The starting design is a 65-residue minibinder against allene-oxide cyclase from a moss (Bryopsida).

Target sequence: MAARGASPGHVQELFVYEINERDRGSPVFLPFGGKKQPGTDAHVNSLGDLVPFSNKIYDGSLKTRLGITAGLCTLISHSDQKNGDRYEALYSFYFGDYGHISVQGPYITYEDSYLAITGGSGIFAGCYGQAKLHQIIFPFKLFYTFYLQGIKKLPEALCAPCVPPSPSVAPADEAKQCLPNHVAPNFTK

Starting binder sequence: MTKEELYNSPEFKKEVEETAEFLRDIDFEAEVDPDEAGVINAKGDFDNRPFKKVLEPGYQYIEFV

A model of the two together, with the target as the first chain:
């Protein structure tokens, strides 16, 4: 392949699984929108609700624990027809010694979302492009395709063959246990 | 294909069972509803609040009970 290195038109795909294994106290739901069902104290999802979160991430092969997500979803609107919500999201993916990728844009509970890649650090310094967010099992199991531009060729360790997303695929036990050779260097805990 | 045929397909039933197994793997008490197609009845360890994970062909959501 005769690529020109960090050419603006050259796109590299990076696959990442995000899984809420329910052992990080995530998410925190802050009902700051303040909307209630008429005549009750029952919360109604509405503009102003905030959802700080941090979940575990694994590589596309599900054999390597990479690190975590960390960030915030701000609830924008609820749809009764869709039984779901639209959030505005601002968050990062931390890959231990590799660095981080930041994203901003929609987090939609009922369809795929495309977020802007707003930058990164480490091997991701200078990156741009977009991330596709797919809800495998909302809200606990998500799959990302990063369309990365502006950086050098990704290390082979991040490019193991992707397992196609489905409800049944799961991280290897060794990756879940963060065993040696099943983690990114100094993976983000 | 009718709505009933889609909900009774082997592919959809497999998706429902796999989703229920994932929920159990992350420590929910989860059971596929025997009477409502696509519904998984679940509850967790905080408040032990019951919810339904609802699947439709190509669509999904959560409903608190």
């Amino acid at each position: 392949m005769a690529a020109r290195g960090a050419s603006p038109g050259h796109v590299q795909e990076l696959f990442v699984y995000e899984i809420n294994e329910r052992d990080r106290g995530s998410p925190v739901f802050l009902p700051f929108g303040g909307k209630k069902q008429p005549g009750t104290d029952a919360h109604v999802n509405s503009l102003g609700d905030l959802v700080p979160f941090s979940n575990k991430i694994y590589d596309g092969s599900l054999k390597t624990r990479l690190g975590i997500t960390a960030g915030l979803c701000t609830l924008i609107s609820h749809s009764d027809q869709k039984n779901g919500d639209r959030y505005e999201a601002l968050y990062s993916f931390y890959f231990g010694d590799y660095g981080h990728i930041s994203v901003q844009g929609p987090y939609i509970t009922y369809e795929d979302s495309y977020l802007a890649i707003t930058g990164g650090s480490g091997i991701f310094a200078g990156c741009y492009g977009q991330a596709k967010l797919h809800q495998i099992i909302f809200p606990f199991k998500l799959f990302y395709t990063f369309y990365l531009q502006g950086i050098k060729k990704l290390p082979e360790a991040l490019c193991a063959p992707c397992v196609p997303p489905s409800p049944s695929v799961a991280p290897a036990d060794e990756a879940k246990q963060c065993l040696p050779n099943h983690v990114a260097p100094n993976f983000t805990k | 294909m009718t709505k009933e045929e889609l909900y009774n397909s082997p592919e959809f039933k497999k998706e429902v069972e796999e989703t229920a197994e994932f929920l159990r793997d992350i420590d929910f008490e989860a059971e596929v509803d025997p009477d409502e197609a696509g519904v998984i009845n679940a509850k967790g360890d905080f408040d032990n609040r019951p919810f339904k994970k609802v699947l439709e062909p190509g669509y999904q959501y959560i409903e608190f009970v």

All structures and binding outcomes here are computational estimates, and none has been measured.

The binder sits mainly on target residues 135 to 141, where two strands meet through a short loop. On the binder's second helix, T19 touches target I137, and F22 lies against target I19, I137, F140 and K141. Binder L23, I26 and the following loop's F28 gather around target F140, while the backbone of binder I26 and D27 hydrogen-bonds to target R22. Earlier in the helix, E15 and E18 rest by target P167.

From the binder's third strand, K53 hydrogen-bonds to the backbone of target F138. On the fourth, Q60 bonds to the backbone of target Q135, I136 and F138, and Y59 to that of target K82. Each trial alters the best design so far, called the parent.

## Trial 1

Computed for Y59R/Q60I: weaker binding to the target. Binder R59 keeps the hydrogen bond to target K82, but isoleucine at 60 has no polar group and gives up the glutamine's bonds to the target backbone. That loss is a likely cause, and new packing against target P27 and F29 does not make up for it. The starting design stays the parent.

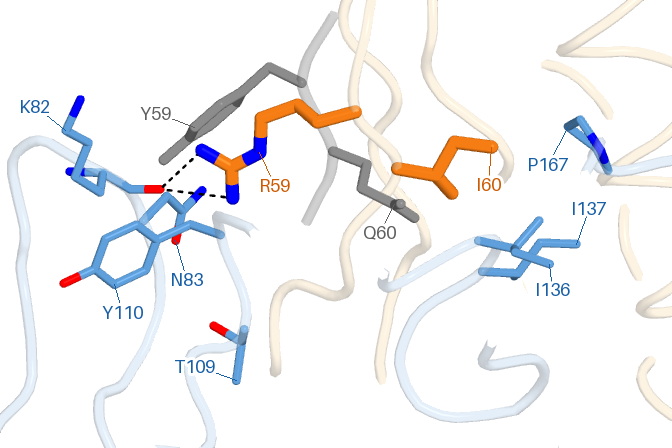
Q60I and Y59R, with old side chains in gray, new ones in orange, and target residues including K82, Y110 and I137 in blue. Only one of the repeated predictions is pictured each time, with dashes for its possible hydrogen bonds; a bond that most other predictions lack is treated as absent in the text.

## Trial 2

Swapping in F22M/L23F is predicted to leave a much weaker binder, with no reliable placement on the target. The changes remove the ring lying against target I137 and F140 and add a ring one position along. Both residues remain hydrophobic, which suggests that shape matters on this helix face. Neither change is kept.

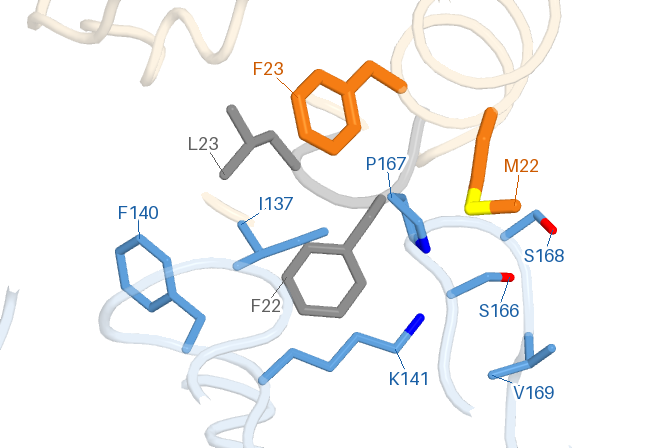
F22M and L23F laid onto the parent's pose, near target I137, F140 and K141.

## Trial 3

The L23I/F28Y variant shows far poorer predicted binding and is dropped. In the parent, both binder residues touch target F140, and F28 also meets target R22. A branch nearer the helix backbone or an added hydroxyl could disturb this cluster, but the variant's position is too uncertain to tell.

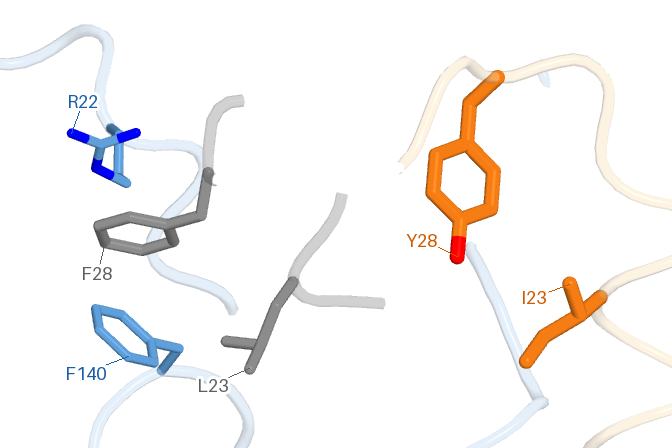
F28Y and L23I overlaid on the parent's pose, beside target R22 and F140.

## Trial 4

The binder is altered by L23N/I26M, and its modelled grip loosens greatly. No dependable complex emerges. Asparagine puts a polar amide where leucine covers target F140, and methionine replaces a compact residue against target R22 and F140 with a flexible one. Either could undermine the packing, and the parent stands.

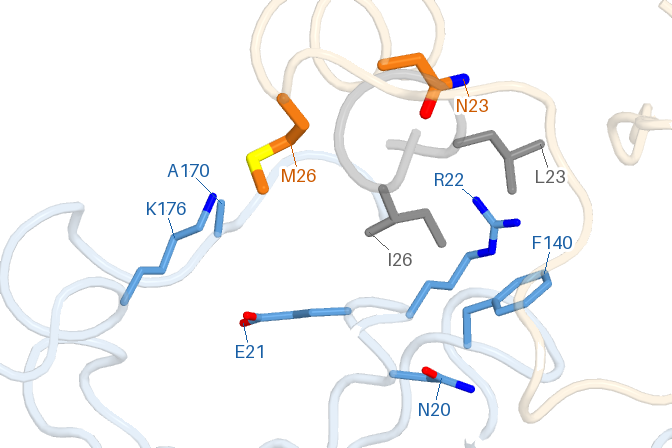
I26M and L23N on the parent's pose, with target N20, E21, R22 and F140.

## Trial 5

After D35N/D47R/K53M, the interface is predicted to be more stable. Binder R47 reaches target F29, where the aspartate has no lasting contact; arginine's long, flat-ended side chain is well suited to lying against a ring. Binder M53 trades the hydrogen bond to target F138 for packing against target I137 and F140, while binder N35 stays off the interface.

The added packing may outweigh the further loss of bonds from binder Y59 to target K82 and from binder Q60 to target Q135 and F138. All three changes pass into the new parent, with their separate effects unknown.

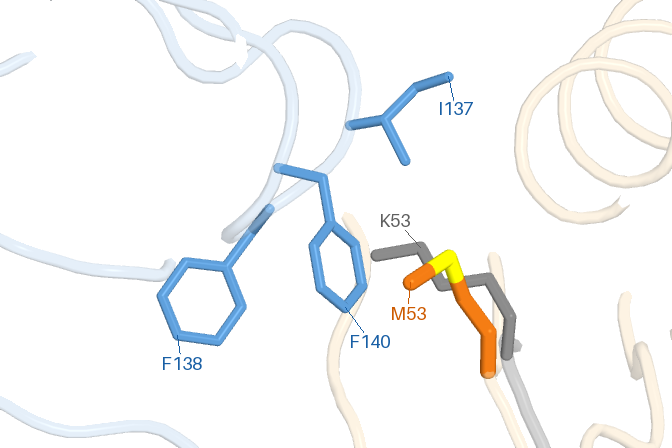
K53M beside target I137, F138 and F140.

## Trial 6

Computed for E15D/F51M: weaker binding. Binder position 15 only grazes target P167 with either acid, and M51 makes fuller contact with target F140 than the phenylalanine does. The contacts do not explain the decline, and both changes are dropped.

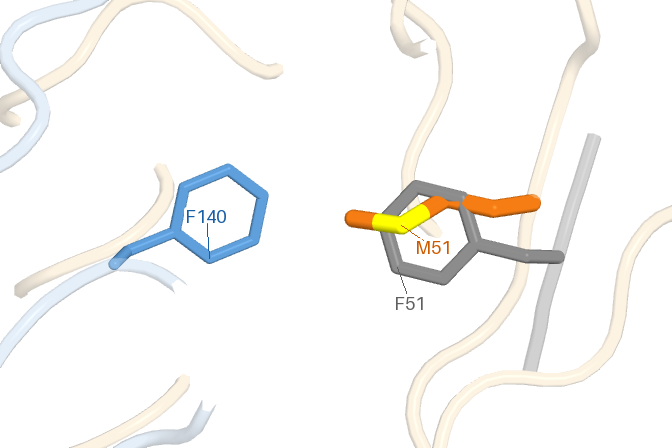
F51M next to target F140.

## Trial 7

Swapping in R49E/M53H is expected to give a stronger binder. Binder H53 gives up methionine's packing but restores the hydrogen bond to the backbone of target F138, and binder Q60 regains its own bond there. Binder position 49 loses only a faint contact with target H43. The recovered bonds plausibly help, though the charge reversal at 49 may also contribute. This variant becomes the parent.

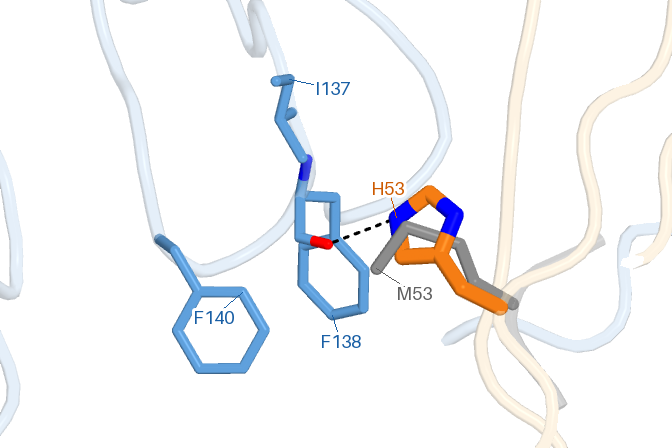
M53H with target I137, F138 and F140.

## Trial 8

The E18L/F22Y/D45N variant shows far poorer computed binding. Binder Y22 still meets target I137 and K141 but loses target I19 and F140, perhaps because the hydroxyl displaces the ring. Binder L18 loses target P167, and the backbone bond from binder position 45 to target R22 fades to a glancing contact. Binder Q60 regains its bond to target Q135, apparently too little to compensate. The parent is unchanged.

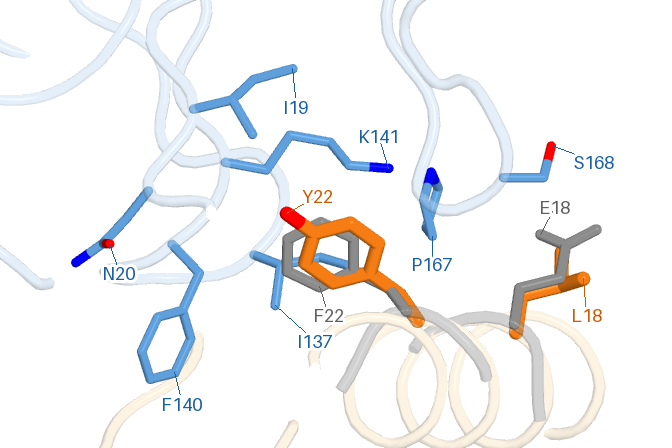
F22Y and E18L among target I19, I137, F140, K141, P167 and S168.

## Trial 9

With F22Q/Y59E, the binder's predicted grip is much looser, and it finds no convincing seat on the target. Glutamine replaces a ring in largely hydrophobic surroundings, a likely source of harm. Glutamate at 59 could in principle pair with target K82, but nothing here shows such a benefit. Both changes are discarded.

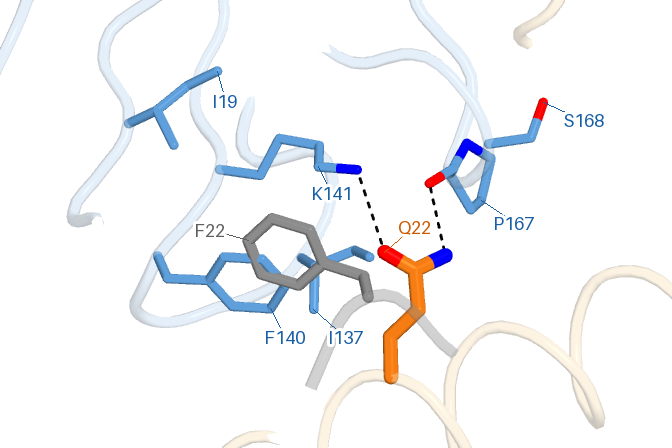
F22Q with target I19, I137, F140 and K141.

## Trial 10

The modelled interface after E15Y/L23P is far less stable, with no trustworthy bound arrangement. In the parent, E15 only brushes target P167, whereas L23 rests on target F140. Proline lacks the backbone hydrogen that a helix needs, so it is the likelier culprit. The parent stays.

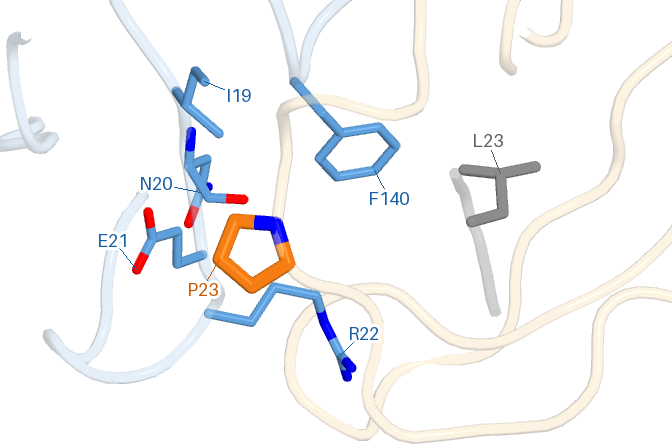
L23P laid onto the parent's pose, near target I19, R22 and F140.

## Trial 11

Computed for F28Q/F46M/R47M: much weaker binding. The variant cannot be placed reliably, so only the parent's contacts offer clues. There, binder F28 and F46 both touch target F140, and binder R47 lies on target F29 and hydrogen-bonds to target N45. Losing two rings and arginine's polar end probably strips the binder's loops of several supports at once. None of the changes is kept.

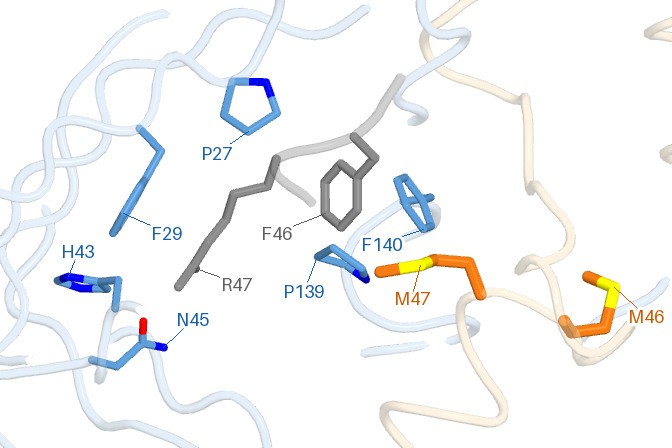
R47M and F46M on the parent's pose, with target P27, F29, N45 and F140.

## Trial 12

Swapping in F22L/R47F/Q60E is predicted to weaken the binder greatly, leaving its position unresolved. Leucine offers less surface at 22, phenylalanine at 47 cannot hydrogen-bond to target N45, and charged glutamate at 60 cannot donate bonds to the target backbone. Any of these could contribute, and the variant is set aside.

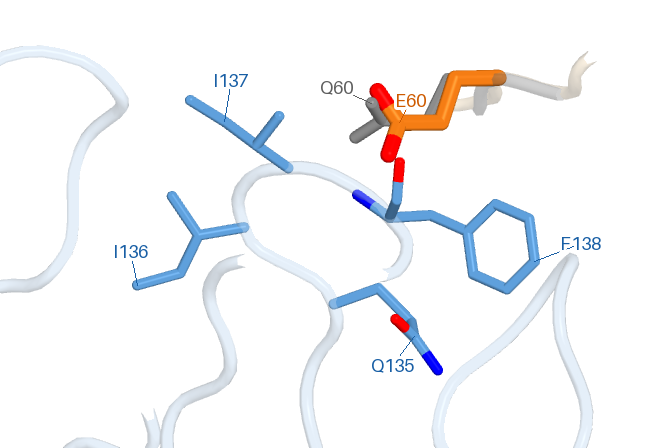
Q60E overlaid on the parent's pose, beside target Q135, I136, I137 and F138.

## Trial 13

The L23D/F28Y variant shows far poorer predicted binding, again without a credible complex. Aspartate would put a charge against target F140, where shedding its water is costly. F28Y also appears in trial 3, likewise with a change at 23, so its own effect remains unknown. The parent is retained.

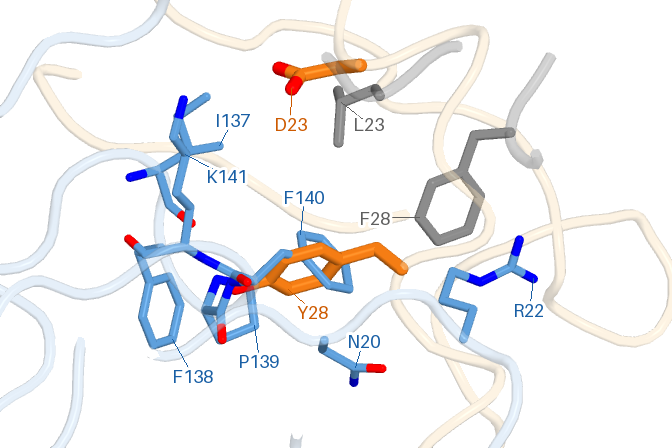
F28Y and L23D on the parent's pose, near target R22, P139 and F140.

## Trial 14

The binder is altered by E18D/L55Y, and its computed grip tightens. The shorter D18 keeps contact with target P167 and S168. Binder Y55 reaches lightly to target I136, I137 and P167, where leucine makes no consistent contact.

Elsewhere, binder E15 settles against target P167, binder F46 meets target P139, and binder Q60 recovers its bond to the backbone of target Q135. The larger side chain at 55 may help the whole face seat more closely. Both changes are carried forward.

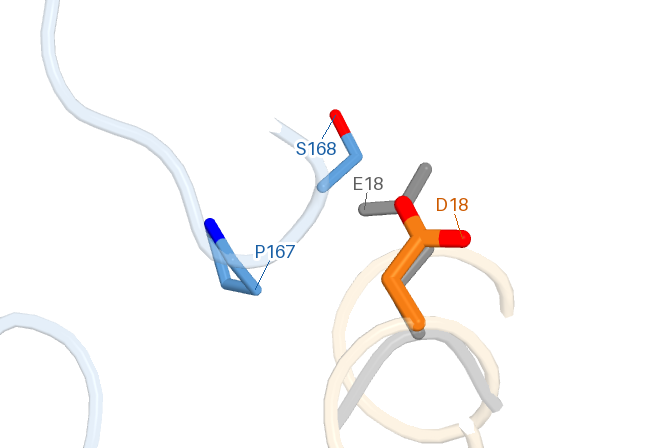
E18D beside target P167 and S168.

## Trial 15

After F46L/Q60E, the interface is expected to be far less stable. Binder L46 only skims target F140, and both it and binder I62 lose target P139. Binder E60 still hydrogen-bonds to target Q135, but of its bonds to the target backbone only that to F138 survives. Thinner packing and the loss of the amide donor are both plausible causes. The changes are dropped.

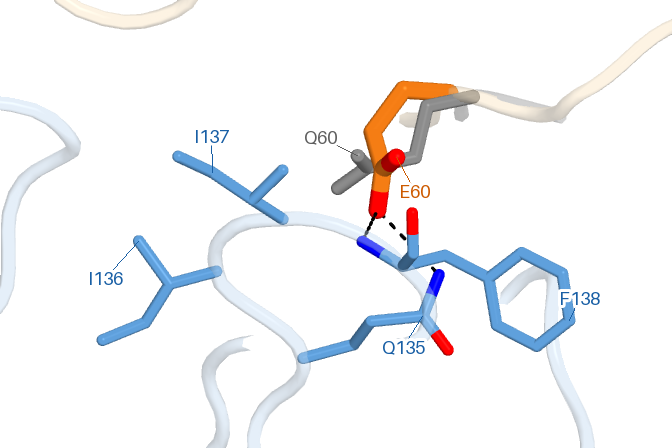
Q60E with target Q135, I136, I137 and F138.

## Trial 16

Computed for K14R/D18E: essentially unaltered binding. Binder position 14 loses a marginal contact with target S168, and E18 touches target P167 and S168 just as D18 does. Either acid seems to serve at 18, which hints, without proving, that L55Y matters more in trial 14. The parent stays.

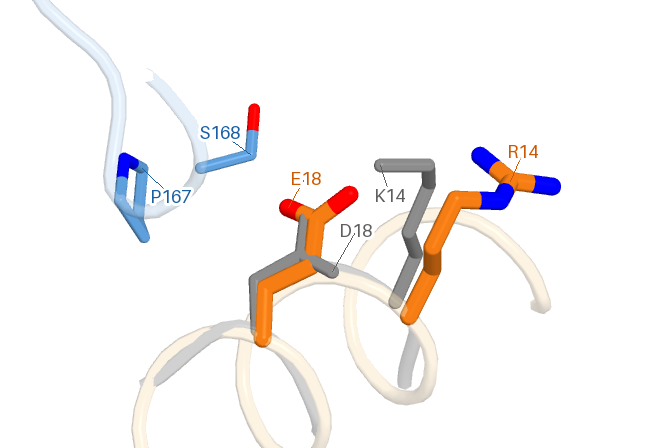
D18E and K14R near target P167 and S168.

## Trial 17

Swapping in F46P/H53Y/Y55L is predicted to leave a weaker binder. Binder Y53 keeps the bond to the backbone of target F138 and adds packing on target I137 and F138, but binder positions 46 and 55 fall out of contact. Binder E15 and R47 also lose their packing on target P167 and F29, respectively, and binder D45 loses its bond to target R22. These losses could mask a harmless or useful Y53. The variant is not kept.

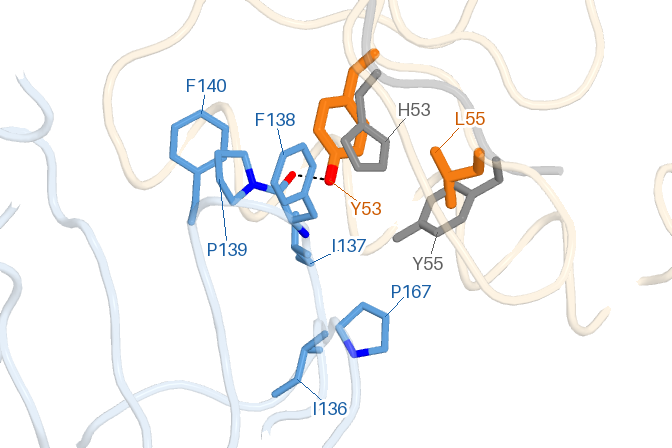
H53Y and Y55L among target I136, I137, F138 and P167.

## Trial 18

The K14S/Q60I variant shows far poorer modelled binding. Binder I60 loses all the glutamine's hydrogen bonds and only grazes target T109 and I136, although binder H53 gains contact with target I137. Binder S14 loses the same faint contact that is given up without apparent cost in trial 16, so Q60I is the more probable cause. Neither change is kept.

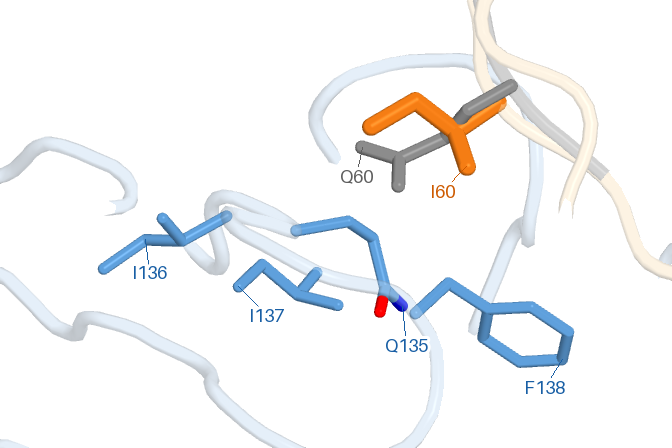
Q60I beside target Q135, I136, I137 and F138.

## The final design

The best design is the parent from trial 14, carrying E18D/D35N/D47R/R49E/K53H/L55Y relative to the start. It is predicted to bind far better than the starting design, and its interface is modelled with confidence.

Final binder sequence: MTKEELYNSPEFKKEVEDTAEFLRDIDFEAEVDPNEAGVINAKGDFRNEPFKHVYEPGYQYIEFV

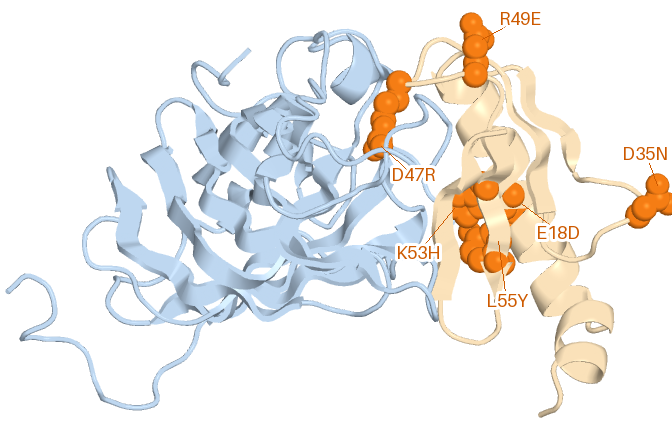
The whole final complex, with the target in pale blue, the binder in pale orange, and side chains that differ from the start as orange spheres.

The predictions favor a closely fitted hydrophobic cluster around target F140: phenylalanines at binder positions 22, 28 and 46, leucine at 23 and isoleucine at 26. They also favor neutral hydrogen-bond donors facing the target backbone from Q135 to F138, especially glutamine at binder 60, supported by histidine at 53. Target R22 is held by the binder's backbone at 26, 27 and 45, so the shape of those segments is probably worth preserving.

At the edges, the favored design has arginine at 47 against target F29 and N45, tyrosine at 55 reaching toward target I137 and P167, and an acid of either length at 18. Every predicted gain comes from changes outside the central cluster and Q60.

The predictions argue against polar residues, proline or even modest reshaping within that cluster, and against isoleucine or glutamate at binder 60. Because the changes all come in groups, the evidence is firmer for these patterns than for any single substitution.